User: How does this nanobody sit on its target, the UPF0102 protein Glov_2230 from Trichlorobacter lovleyi?

Target: MPLIGKGNQAVGDLGEQTAADYLVKQGYRILERNFRSRGGEVDIVAKDRQGCIAFVEVKTRRSLAYGLPQLAVTQRKQHQISKGALAWISKNRLHECTARFDVIAVLLQDGSEPTIEHIPNAFDLAY

Starting design: QLQLVESGGGLVQPGGSLRLSCEASGFTSGIVGMGWYRQAPGKQRELVAFIFDGGLLMYADSVKGRFTISRDNAKNTVYLQMNSLRPEDTAIYYCATVVPRPDDPGDFDEYWGKGTPVTVSS

In silico complex, binder last:
Amino acid sequence: MPLIGKGNQAVGDLGEQTAADYLVKQGYRILERNFRSRGGEVDIVAKDRQGCIAFVEVKTRRSLAYGLPQLAVTQRKQHQISKGALAWISKNRLHECTARFDVIAVLLQDGSEPTIEHIPNAFDLAY
Amino acid sequence: QLQLVESGGGLVQPGGSLRLSCEASGFTSGIVGMGWYRQAPGKQRELVAFIFDGGLLMYADSVKGRFTISRDNAKNTVYLQMNSLRPEDTAIYYCATVVPRPDDPGDFDEYWGKGTPVTVSS
């Protein structure tokens, strides 16, 4: 689908859906999308095949050039995602499983398949 | 008066084991999560392990398979069993808690202990 004429929100929505589709193809189960709390947010909460919970930040770019989006997550963003994860954990009772924070970078290009890079354990709980 | 008291640190040879404990007192509402961070000289403080009220666990990659976190809810105490210790595990280990803010239920406060030093050397 061409990206010409799409706004930043539409590009972000497509990037997030692309990441969710990728995770499902890799055997993850999507538990939550666009979870928001006061002071925090998580783009995707998913469970991998081993039962580990991944709190996923999706970074989406469209580019008239080449390259993947910057994968580093700022300290402020790490705090925001961590607060969202804490809120999600408080509302959901999970027993005897582990969790981590992942980044999925999605590069959307007109006429081409998206480029995806999945960085497991990209940062630790920050608060 | 909220307090976190760490114990169990010390000097140990490589390959040895230590068990850290942290007792939380003065917390009247439920503690959402408790765990351990560590800081080596000249480095930033980093997560070691964290356990949440429901039993969800987080571990740093560097300690997976060697360290185990557990919690005794009756005592508001968290433990860190550290096996197969290496010189790079040398650090001050800090207990941390996460509690809901009473005036803002969607937000959380963090509390830190004073730290317990761990030295792994021949």
């Amino acid at each position: 689908m061409p990206l010409i004429g799409k706004g930043n929100q539409a590009v972000g929505d497509l990037g997030e859906q692309t990441a969710a589709d990728y995770l499902v193809k890799q055997g993850y189960r999507i538990l939550e999308r666009n979870f928001r709390s006061r002071g925090g947010e998580v783009d995707i909460v998913a469970k991998d095949r081993q039962g580990c919970i991944a709190f996923v930040e999706v970074k989406t770019r469209r580019s008239l050039a080449y390259g993947l989006p910057q994968l580093a997550v700022t300290q402020r963003k790490q705090h925001q995602i961590s607060k969202g994860a804490l809120a999600w954990i408080s509302k959901n009772r999970l027993h005897e499983c582990t969790a981590r924070f992942d980044v999925i970078a999605v590069l959307l290009q007109d006429g081409s398949e998206p480029t995806i890079e999945h960085i497991p354990n990209a940062f630790d709980l920050a608060y | 008066q909220l307090q976190l008291v760490e114990s169990g640190g010390g000097l140990v040879q490589p390959g040895g084991s230590l068990r850290l404990s942290c007792e939380a007192s003065g917390f009247t509402s439920g503690i959402v999560g408790m765990g351990w961070y560590r800081q080596a000289p000249g480095k930033q403080r980093e997560l070691v392990a964290f356990i949440f009220d429901g039993g969800l666990l987080m571990y740093a990659d560097s300690v997976k398979g060697r360290f185990t976190i557990s919690r005794d809810n009756a005592k508001n105490t968290v433990y860190l069993q550290m096996n197969s210790l290496r010189p790079e595990d040398t650090a001050i280990y800090y207990c941390a808690t996460v509690v809901p803010r009473p005036d803002d239920p969607g937000d959380f406060d963090e509390y830190w202990g004073k730290g317990t030093p761990v030295t792994v050397s021949s």

Expert: Structures and binding outcomes here are all computed, not measured. With each chain numbered sequentially, the binder's CDR2 pairs its backbone with target Cys97 and Ala99, while its Phe52, Leu56 and Met58 cover hydrophobic helix and strand residues. CDR3 forms salt bridges with target Arg38 and Lys83, and joins the framework around target Tyr127.

User: What is the expected affinity change for V98A?

Expert: A decrease. Binder Val98 in CDR3 rests against target Leu86 and Tyr127. Alanine hardly reaches either, which probably loosens the packing in this design.

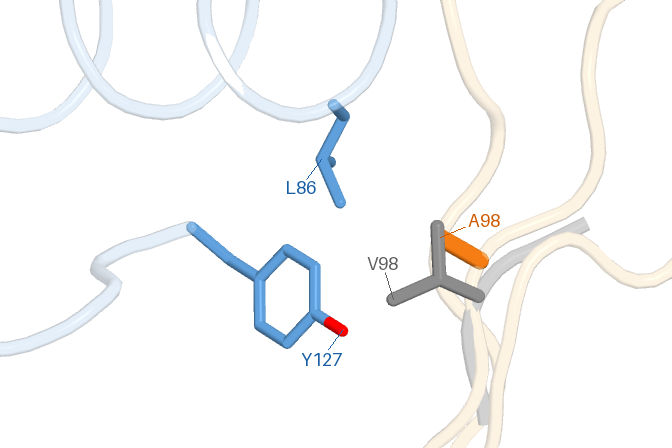
V98A beside target Leu86 and Tyr127, with the old side chain gray, the new orange and the target's residues blue. Throughout, dashed lines are the polar contacts of just the one model drawn; a bond that most other predictions lack is treated as absent in the text.

User: Does G54W+L57K disrupt association?

Expert: Yes, severely, in the prediction. Binder Gly54 hydrogen-bonds through its backbone to target His95, and binder Leu57 lies against target Thr98. The variant cannot be placed reliably. Tryptophan may crowd the target's loop, but either substitution could be responsible.

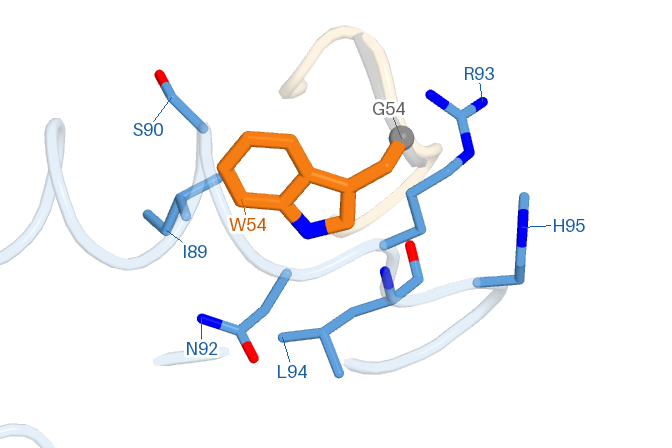
G54W laid onto the earlier design's pose, near target Ile89, Leu94 and His95.

User: Is D53T+F108I beneficial, detrimental or neutral?

Expert: Predicted to be strongly detrimental. Binder Asp53 only grazes target Arg93, whereas binder Phe108 covers Leu86 and Ala87 on the target's helix. Losing that ring may matter, but there is no dependable pose to show it.

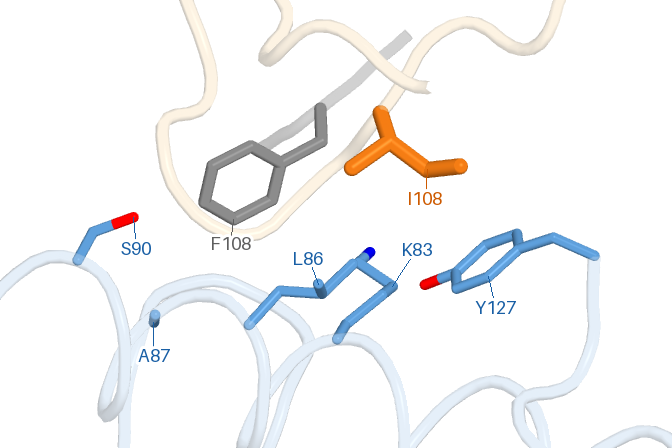
F108I near target Leu86, Ala87 and Tyr127.

User: Is the L57S+V98A variant a stronger binder?

Expert: No, it is predicted to be weaker. Serine keeps the backbone bonds to target Cys97 and Ala99 but loses target Thr98, while alanine loses target Leu86. Both shorter side chains plausibly bury less surface.

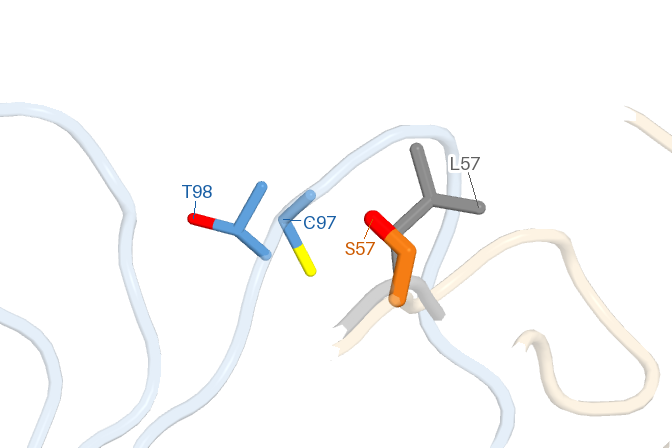
L57S beside target Cys97 and Thr98.

User: How is affinity expected to change with L57Y+V98L?

Expert: It falls. Both larger residues keep their predecessors' partners, so local contacts don't explain it. Elsewhere, binder Phe108 gains target Ser90, and binder Asp61 loses its hydrogen bond to target Asn121.

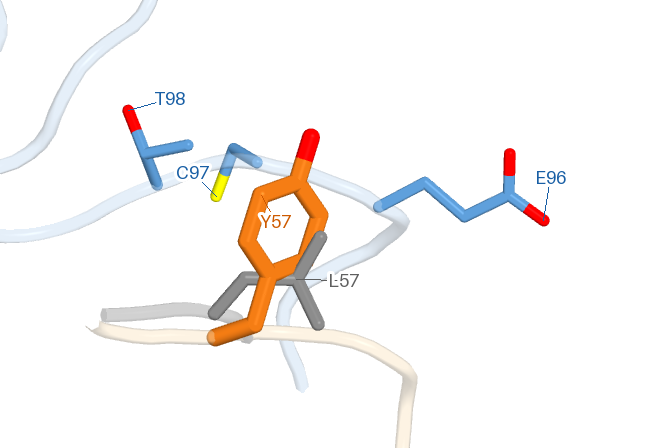
L57Y beside target Glu96, Cys97 and Thr98.

User: Does G54V disrupt association?

Expert: Yes, modelled association weakens. Valine touches target Leu94, but the backbone bond to target His95 disappears. Glycine may allow a backbone shape that branched valine resists.

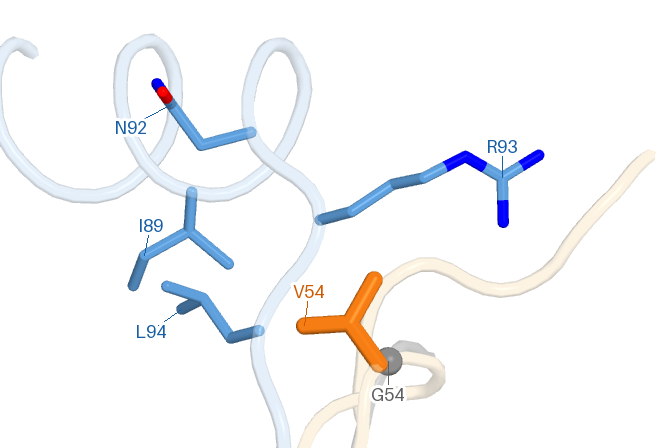
G54V near target Ile89, Arg93 and Leu94.

User: Which label fits L56I: beneficial, detrimental or neutral?

Expert: Detrimental, as computed. Binder Leu56 nestles among target Ile89, Leu94, Cys97, Thr98 and Ala99. Isoleucine retains only Ile89 and Leu94. Their sizes match, so shape is the likely cause.

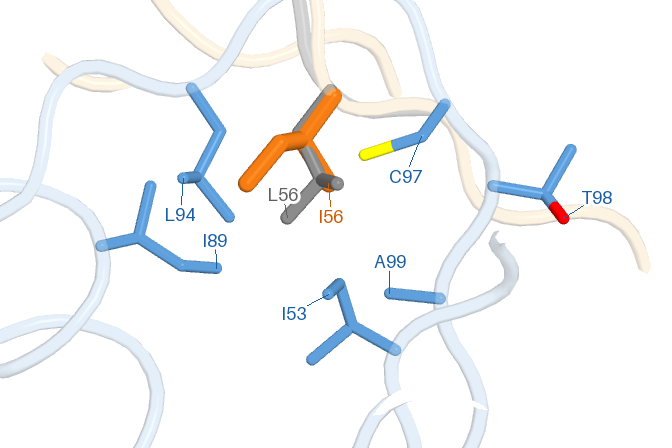
L56I among target Ile89, Leu94, Cys97 and Ala99.

User: Does L56W+G106Q make a stronger binder?

Expert: No, predicted binding is far weaker, so the starting design remains the best design so far. Binder Gly106 only skims target Ser37 and Arg38, while tryptophan may overfill the hollow that binder Leu56 occupies. With paired substitutions and no trustworthy placement, that remains a guess.

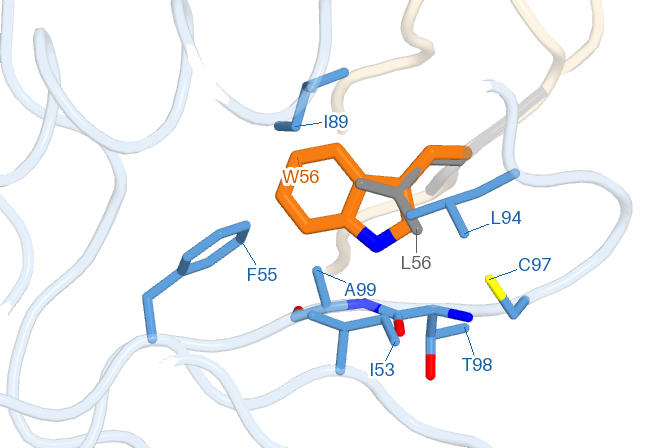
L56W laid onto the earlier design's pose, among target Ile53, Phe55, Ile89 and Leu94.

User: What affinity change is expected for L57M+E110R?

Expert: An increase, making this the best design so far. Methionine preserves the backbone pairing and the contact with target Thr98, and also reaches target Glu96. Arginine adds a hydrogen bond to the backbone of target Tyr127, where the chain ends and a positive charge may suit better than glutamate.

Binder Asp107 and Phe108 also gain hydrogen bonds to that tyrosine, although binder Trp112 leaves it and binder Tyr37 loses its bond to target Leu125. Neither substitution can be credited alone, and both carry forward.

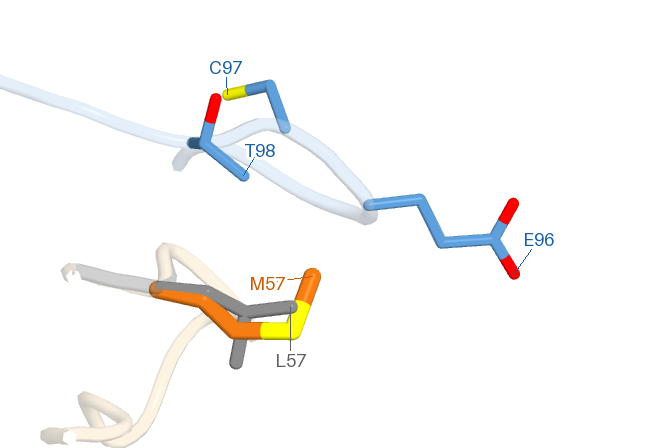
L57M beside target Glu96, Cys97 and Thr98.

User: Does adding F52L+F108I disrupt association?

Expert: Yes, the predicted loss is large. Binder position 52 loses target Leu86. Position 108 trades target Ala87 for Lys83 and loses its backbone bond to target Tyr127. Binder Met57 also unpairs from target Cys97, suggesting that one or both rings help seat the wider interface.

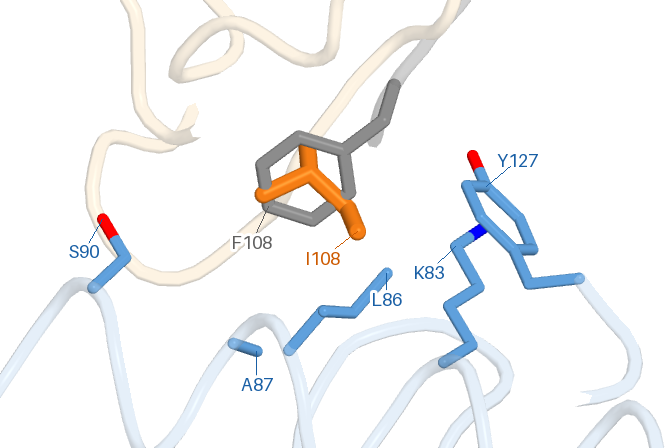
F108I near target Lys83, Leu86, Ala87 and Tyr127.

User: Would you call G55A+G106R beneficial, detrimental or neutral?

Expert: Detrimental, by prediction. Alanine gains contact with target Glu96 and a backbone bond to target Cys97, but its neighbours lose their hold on target His95 and Thr98. The new arginine sits near target Arg38, where like charges probably repel. Either effect could contribute.

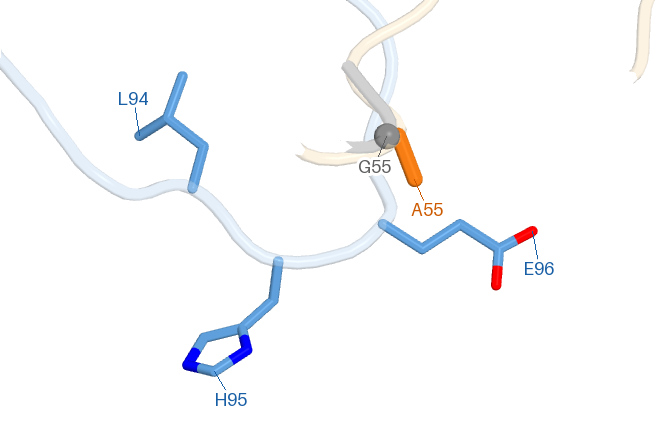
G55A beside target Leu94, His95 and Glu96.

User: Is the M57S+R110V variant a stronger binder?

Expert: No, it is modelled as weaker. Serine keeps the backbone pairing but no longer reaches target Glu96 or Thr98. Valine still touches target Tyr127, but its side chain cannot supply arginine's hydrogen bond.

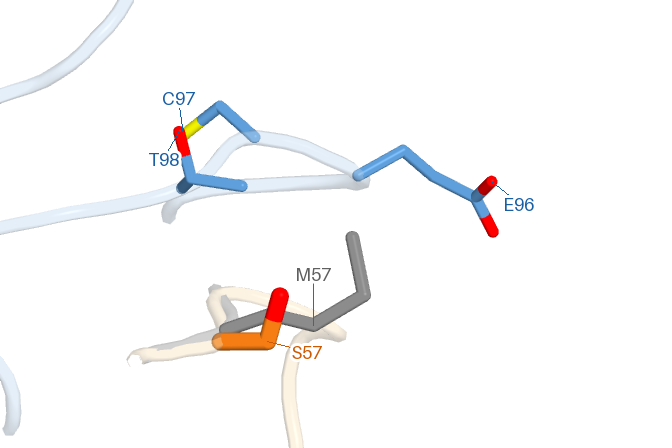
M57S beside target Glu96, Cys97 and Thr98.

User: What happens to expected affinity with M57A+Y59L?

Expert: It decreases. Alanine likewise gives up target Glu96 and Thr98, and leucine lacks binder Tyr59's contact with that threonine. The backbone bonds survive, which suggests that side-chain cover over this strand also matters.

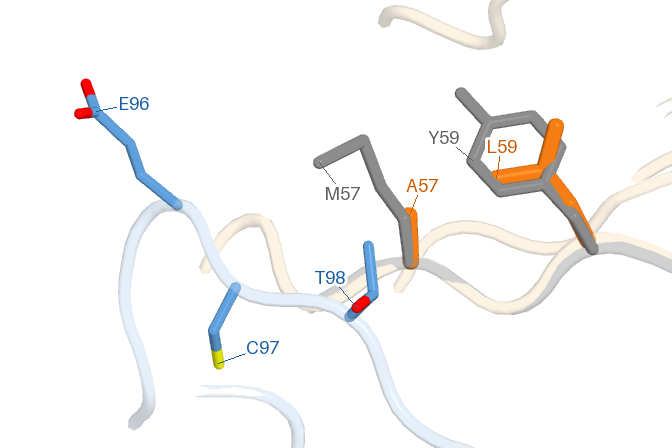
M57A+Y59L near target Glu96, Cys97 and Thr98.

User: Does L56V disrupt association?

Expert: No, predicted association improves, and L56V joins L57M+E110R in the best design so far. Valine holds target Ile89, Leu94 and Cys97 while giving up Thr98, Ala99 and a backbone bond to Leu94. Farther away, binder Tyr37 bonds to the backbone of target Tyr127, and binder Leu47 meets target Leu125. The smaller residue may let the binder settle differently, but the contacts don't clearly explain why valine helps where isoleucine hurts.

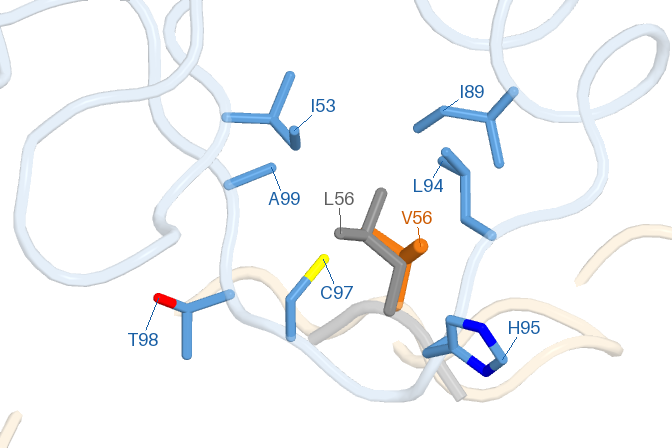
L56V among target Ile89, Leu94, Cys97 and Ala99.

User: Choose one label for V98A+G106D: beneficial, detrimental or neutral.

Expert: Beneficial in the prediction, so both carry forward. Where glycine only brushes target Arg38, aspartate contacts target Ser37 and forms a salt bridge with target Lys91. Binder Val98 already lacks its contact with target Leu86 here, and alanine retains target Tyr127, so shrinking it may cost less than at the start. The salt bridge is a plausible source of the gain, though G106D is never tried alone.

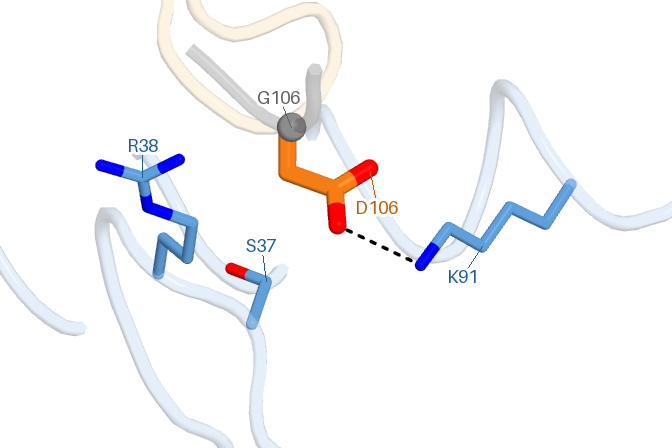
G106D near target Ser37, Arg38 and Lys91.

User: Which design is best overall?

Expert: The one carrying L56V+L57M+V98A+G106D+E110R. Its interface is confidently modelled, and it is predicted to bind far better than the start.

Final design: QLQLVESGGGLVQPGGSLRLSCEASGFTSGIVGMGWYRQAPGKQRELVAFIFDGGVMMYADSVKGRFTISRDNAKNTVYLQMNSLRPEDTAIYYCATAVPRPDDPDDFDRYWGKGTPVTVSS

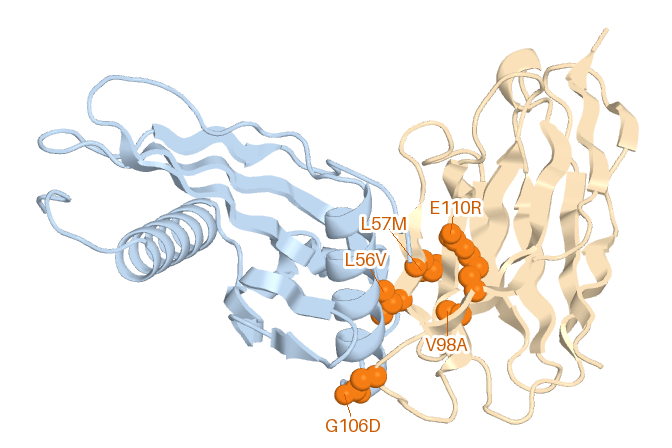
The final complex, with the target pale blue, the binder pale orange and side chains that differ from the start as orange spheres.

User: What does this target want from a binder?

Expert: The predictions favor a CDR2 backbone paired with target Cys97 and Ala99, surrounded by well-fitted side chains. That means glycine at binder position 54, compact valine at 56, and flexible methionine at 57 reaching across target Glu96 and Thr98. Binder Phe50 and Met58 cover the hydrophobic surface around target Leu125, though neither is varied, and the rings of binder Phe52 and Phe108 cover the helix around target Leu86.

In CDR3, they favor acidic residues at 104, 106 and 107, facing target Arg38, Lys91 and Lys83, and arginine at 110 bonding to target Tyr127. Binder position 98 depends on context, since alanine hurts alone at the start yet appears in the best design.

They disfavor valine at binder position 54 and isoleucine at 56. Paired substitutions also argue, less directly, against tryptophan at either site, short side chains at 57, positive charge at 106, and replacing the rings at 52 and 108.